# Substitutions in a minibinder against a TraR/DksA zinc finger protein

The binder covered a patch of helix and adjoining loop on a TraR/DksA C4-type zinc finger protein from Bacillales. The helical part presented aromatic and basic side chains, while the loop mixed aliphatic residues with glycines and glutamates.

Target sequence: MNDQYNQIKLELELTKRELEDRLNRSYDDREPRAVQSVTDLYKNSKKHEINQHIFAELNDVNRALFKMEWGLYGICEETGEKIPYELLRIVPTVRTLREALAITEYPYTMEQSLYC

Starting binder, 75 residues: SIMKKFVEAKQNGGVLSKEQAEEIIEFLEELKRTYPDGLSDEDYEWIKSVLRTGDVEEKDMRLVMIYVMFVILNN

Folding the sequences together gives this model.
């Protein structure tokens, strides 16, 4: 009965666990030894940048799961209208229809289903 | 309980009685006092105006619910 988003929910929960595991592995690394080169500084900066991306993705996933708890998943936060399921399958954490169209349109997608 | 009030309004075709609207507005004013940085003054005034209209479209009711959810989430 309430299964329309159940597959997306399961995928989001798996993604959450994977992101948490990646973050935990990053913290499990020993602190670097004293910095000995420009390469060491670059590697540390890259690791920090990757962790920031993981946090951002976790925030997006948690927001989507929270909306599911309230029965508001798939509702555009700008208009209150439903976002089409096919767009939610492509961008499960999207917040608005405008963002979904921008993400799916930019590389090669088409407005062809919406342009008619 | 606030969700129940929204569901009752929807079952009446989106028409809120003046009494129902004021009950929800009293809740929103308490929410604003509890979390003053949750929504801007403009957003709170917009929500109140929607509720006082009395003939609320389903999409606007869903937006009000989303705003309430975000205040709770971000406290």
């Amino acid at each position: 009965m309430n299964d329309q988003y159940n597959q997306i929910k399961l995928e989001l929960e798996l993604t959450k666990r994977e992101l948490e595991d990646r973050l935990n592995r990053s913290y499990d690394d020993r602190e670097p030894r004293a910095v000995q080169s420009v390469t060491d500084l670059y590697k540390n900066s890259k690791k920090h940048e990757i962790n920031q991306h993981i946090f951002a993705e976790l925030n997006d996933v948690n927001r989507a799961l929270f909306k599911m708890e309230w029965g508001l998943y798939g509702i555009c936060e700008e208009t209150g209208e439903k976002i089409p399921y096919e767009l939610l399958r492509i961008v499960p954490t999207v917040r608005t229809l405008r963002e979904a169209l921008a993400i799916t349109e930019y590389p090669y997608t088409m407005e062809q289903s919406l342009y008619c | 309980s606030i969700m129940k009030k929204f569901v009752e309004a929807k079952q009446n075709g989106g028409v809120l009685s003046k009494e129902q609207a004021e009950e929800i507005i009293e809740f929103l004013e308490e929410l604003k006092r509890t979390y003053p940085d949750g929504l801007s003054d403009e957003d709170y005034e917009w929500i109140k105006s929607v509720l006082r209209t009395g003939d609320v479209e389903e999409k606007d009711m869903r937006l009000v619910m989303i705003y309430v959810m975000f205040v709770i989430l971000n406290n």

All structures and binding changes here were predicted by computation, and none was measured. Each round modified the working design, the best sequence so far, and was compared with it.

## Round 1: K59A

Binder K59, in helix 4, lay against target G80 and E81. Trimming it to alanine was computed to be strongly unfavorable. No reliable complex emerged, perhaps because a methyl group could not reach the loop.

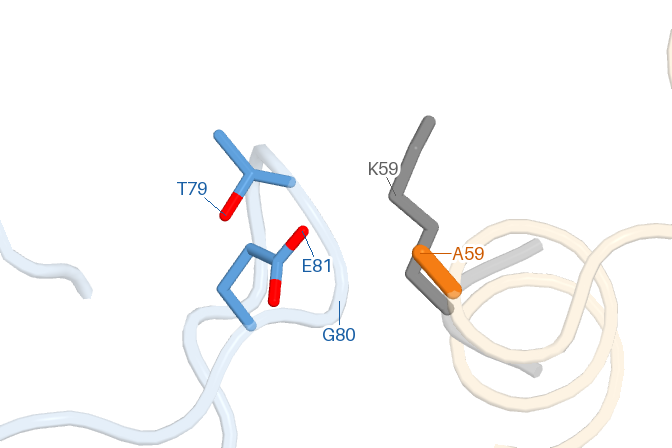
K59A overlaid on the earlier pose near target T79, G80 and E81, with the old side chain gray, the new orange and target residues blue. In every panel, a dashed line is a polar contact in that particular model; the description keeps to bonds found in a majority of the models.

## Round 2: R62E and L73M

In helix 4, binder R62 touched target I75 and hydrogen-bonded to the G80 backbone, while binder L73 met target F66. Together, the substitutions were computed to be very unfavorable, leaving the binder's placement uncertain. Glutamate may have been repelled by the acidic loop, although this round could not separate the two changes.

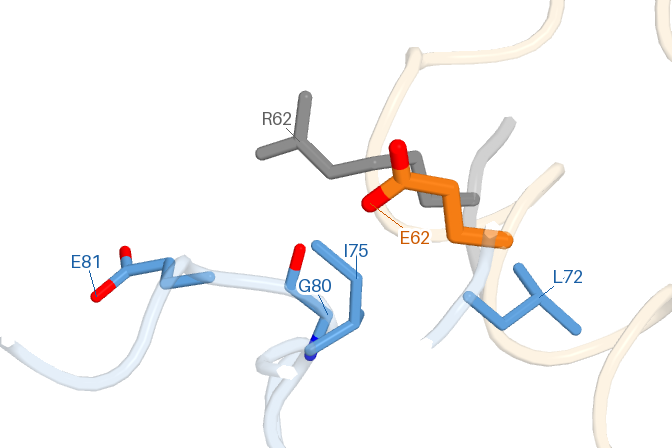
R62E beside target L72, I75, G80 and E81.

## Round 3: M69Y

Binder M69, on the same helix, nestled among target F66, K67, W70 and L72. Tyrosine was computed to be highly unfavorable and gave no dependable pose. A rigid ring probably could not fit where flexible methionine had.

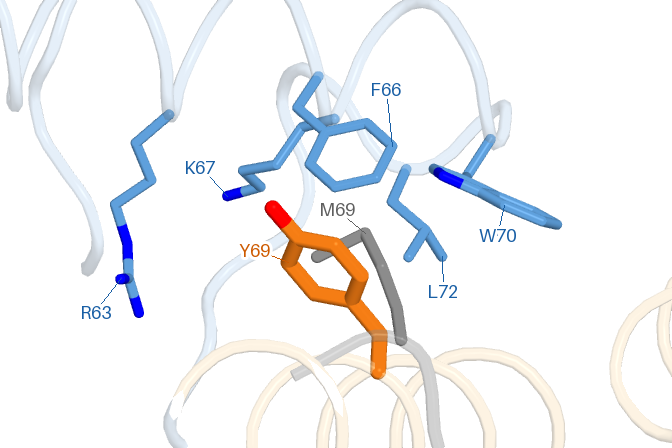
M69Y among target F66, K67, W70 and L72.

## Round 4: F70D

The neighboring binder residue, F70, rested against target R63 and E77. Aspartate was computed to be favorable, and F70D entered the working design. D70 formed a salt bridge with target R63, suggesting that this charged spot suited a complementary charge better than a hydrophobic ring.

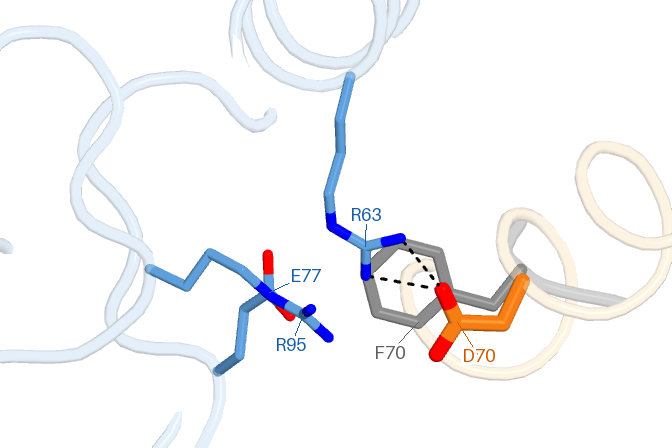
F70D with target R63, E77 and R95.

## Round 5: E45V

Binder E45, in helix 3, had no persistent target contact. The change to valine was computed to be neutral and was not kept. Valine also stayed clear of the target, which likely explained the indifference.

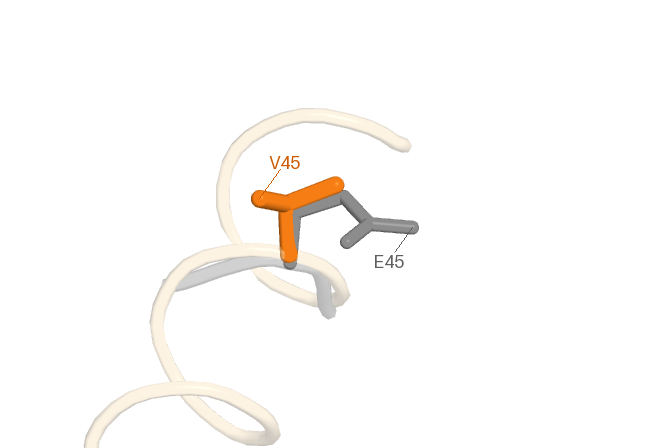
E45V, with no target residue near enough to draw.

## Round 6: I66N

From helix 4, binder I66 contacted target L72, I75 and E77. Asparagine here was computed to be sharply unfavorable. The binder could not be placed reliably, plausibly because a polar amide made a poor partner for the two aliphatic side chains.

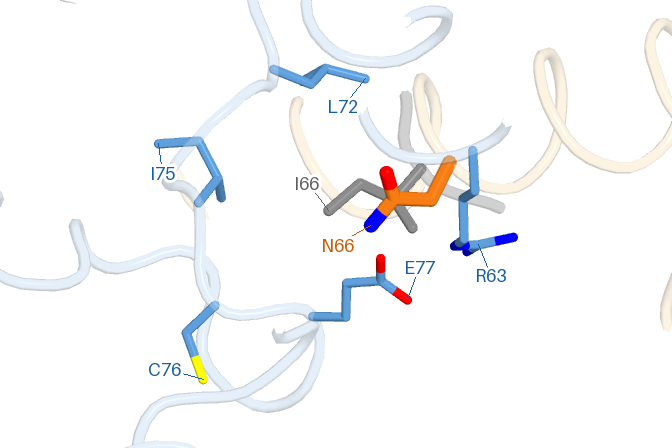
I66N overlaid on the earlier pose near target L72, I75 and E77.

## Round 7: I66W

Binder I66, still against target L72, I75 and E77, was next exchanged for tryptophan. This too was computed to be strongly unfavorable, with no convincing pose. Hydrophobicity alone was apparently insufficient, and the indole was probably too large.

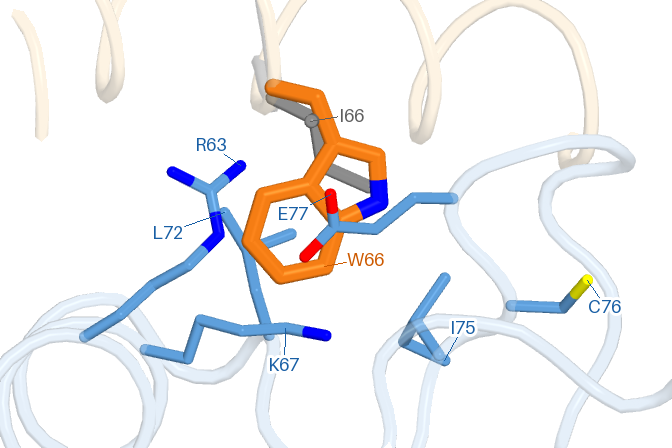
I66W overlaid on the earlier pose near target K67, L72, I75 and E77.

## Round 8: M65Y

Binder M65, in helix 4, leaned on target L72. Introducing tyrosine was computed to be very unfavorable. No trustworthy arrangement resulted, so crowding by the ring remained only a possible explanation.

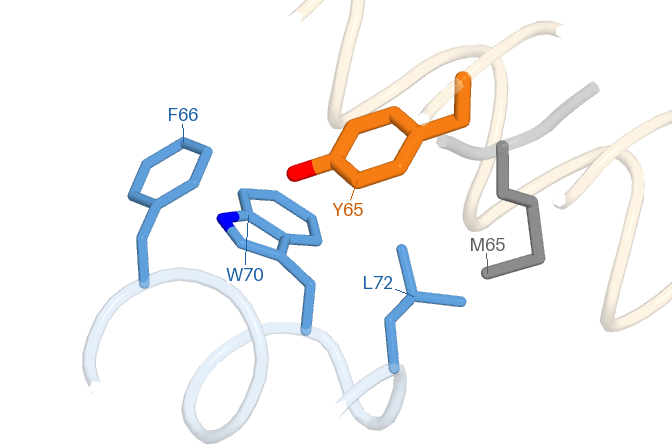
M65Y near target F66, W70 and L72.

## Round 9: M3R

In helix 1, binder M3 touched target W70. Arginine was computed to make little difference, and methionine stayed. R3 had no lasting target contact, implying that the original one contributed little.

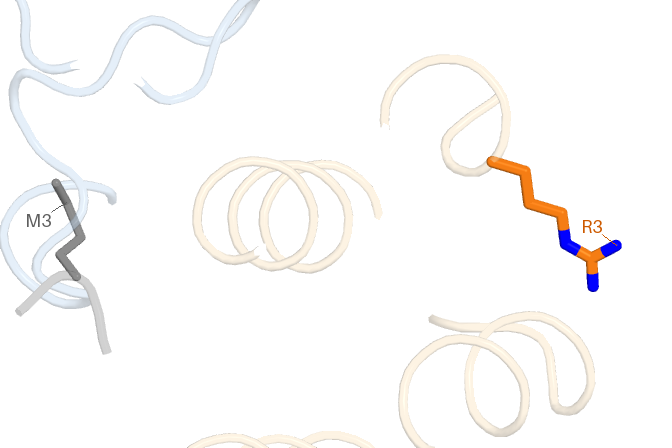
M3R, with the old binder overlaid on the new pose and no target residue within drawing range.

## Round 10: E57S

Binder E57 occupied a loop without steadily touching the target. Serine, computed to be neutral, was not adopted. It likewise found no partner, and a contact lost between binder L63 and target E77 seemed dispensable.

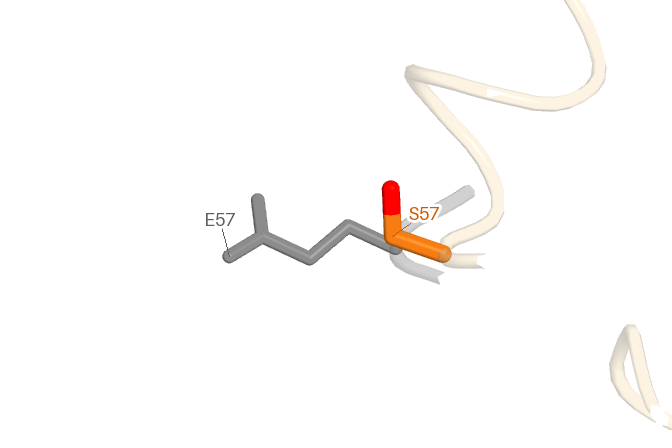
E57S, too far from the target for any of its residues to appear.

## Round 11: K10G and K59R

Binder K10, in helix 1, had no stable target contact at this stage, whereas binder K59 met target G80 and E81. The pair was computed to be neutral, so both lysines remained. Binder G10 stayed unengaged, and L63 again lost target E77. Binder R59 kept lysine's contacts and added a salt bridge to target E81. Given the alanine result, a long basic side chain seemed to suit this position, though the extra bridge brought no evident gain.

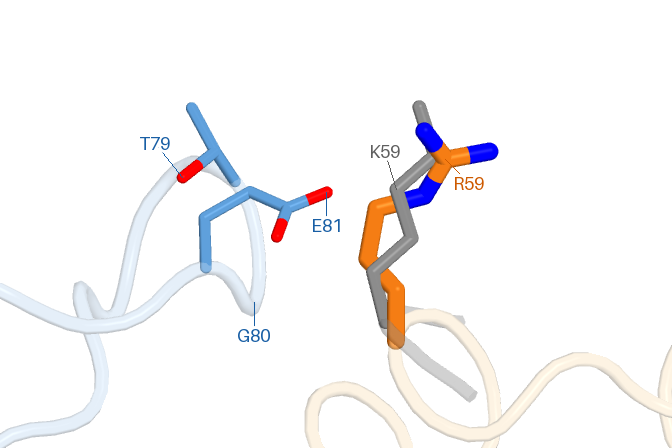
K59R beside target T79, G80 and E81.

## Round 12: R62N

Binder R62 lay on target I75 and hydrogen-bonded to the G80 backbone. Asparagine was computed to be strongly favorable, and R62N joined F70D in the working design. N62 preserved the hydrogen bond while fitting against target L72, I75 and G80. Binder V7 and M65 gained contact with target W70, and binder L63 lost target E77. The compact amide may have allowed closer seating while still donating a hydrogen bond, which glutamate's carboxylate could not do.

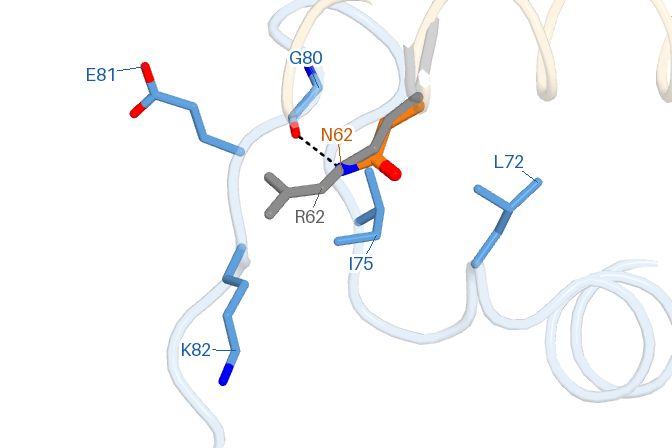
R62N among target L72, I75, G80 and E81.

## Round 13: I66E

Glutamate replaced binder I66, which had adjoined target L72, I75 and E77. The substitution was computed to be highly unfavorable and yielded no credible pose. Burying a charge near target E77 was probably costly. With the asparagine and tryptophan results, this pointed to a nonpolar site of limited size.

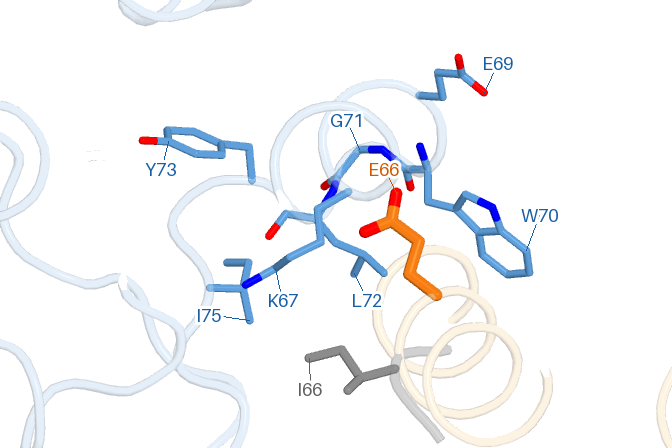
I66E overlaid on the earlier pose near target K67, W70, L72 and I75.

## Round 14: L73M

Binder L73, resting on target F66, was now changed alone. Methionine was computed to be about equivalent and was not retained. It kept target F66 and also reached R63, presumably through its flexibility. This implicated R62E in round 2, although the background had since changed.

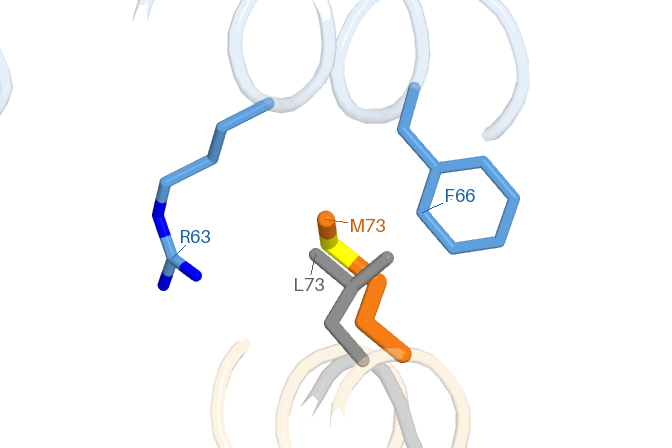
L73M next to target R63 and F66.

## Round 15: K10N and L73I

By now binder K10 hydrogen-bonded to the backbone of target G71, and binder L73 still touched target F66. The double substitution was computed to be strongly unfavorable. Both contacts survived, and binder K59 gained contact with target E81, so the cause was unclear. Binder D70 came close to target E77, a possible repulsion that could not be assigned to either substitution.

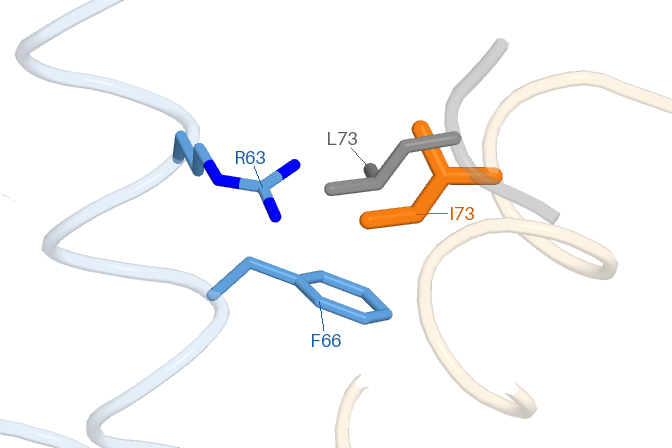
L73I next to target R63 and F66.

## Round 16: K10M

Binder K10, with its hydrogen bond to target G71, became methionine. The effect was computed to be very unfavorable. That bond vanished, and binder M3, N62 and M65 lost target E69, L72 and W70, respectively. Binder V68 gained target W70, while binder D70 again approached target E77. Lysine may have helped hold a pose that kept those acids apart, a role it apparently lacked when glycine was tried before R62N.

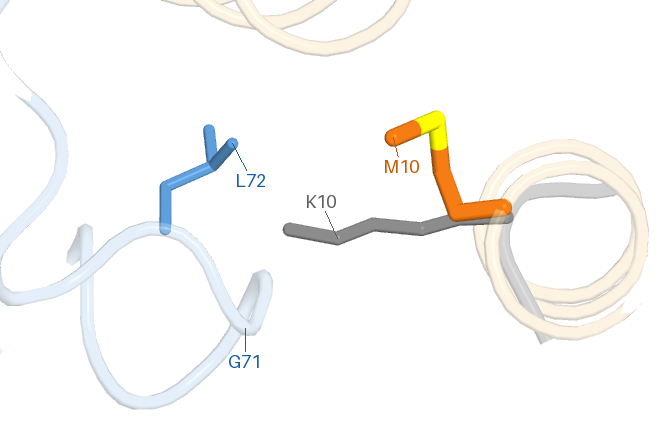
K10M near target G71 and L72.

## Round 17: F6L and S17T

Binder F6, in helix 1, touched target W70, while binder S17 sat in a loop with no regular target contact. The combination was computed to be favorable, and both substitutions were carried forward. Neither new residue steadily engaged the target. Binder K4 and K59 gained target W70 and E81, respectively, while binder M3, N62 and M65 lost the same contacts as in round 16. Helix 1 may have resettled, but the contacts did not clearly explain the gain, and neither substitution was tested alone.

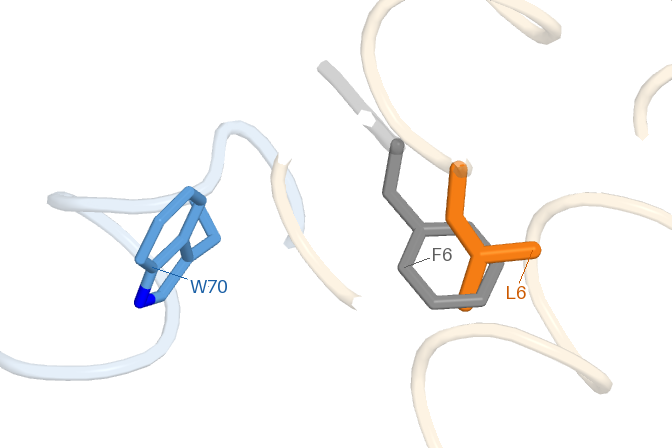
F6L beside target W70.

## The resulting design

The best design carried F6L, S17T, R62N and F70D, and its binding was computed to be far more favorable than that of the start.

Final sequence: SIMKKLVEAKQNGGVLTKEQAEEIIEFLEELKRTYPDGLSDEDYEWIKSVLRTGDVEEKDMNLVMIYVMDVILNN

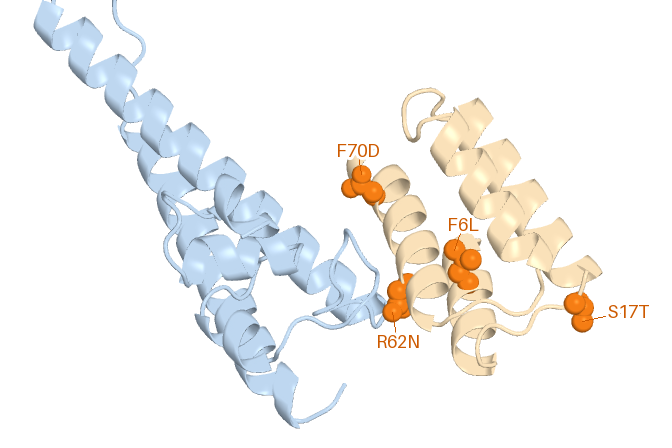
The final complex, with the target pale blue, the binder pale orange and side chains differing from the start as orange spheres.

## What this target wanted from a binder

The predictions favored an interface carried by binder helix 4. Its nonpolar center placed M65 on target L72, I66 on target L72 and I75, and M69 on target F66 and K67. Leucine or methionine at binder position 73 covered target F66, and binder L63, never varied, met target T79 and G80. From helix 1, binder M3, K4 and V7 bordered target W70.

Around that center, the predictions preferred lysine or arginine at binder position 59 near target E81, a small amide at 62 for the target G80 backbone, and aspartate at 70 opposite target R63. With N62 present, they also favored keeping binder K10. On the binder, they disfavored bulky aromatics at 65, 66 and 69, polar or charged groups at 66, truncation at 59, and probably an acid at 62.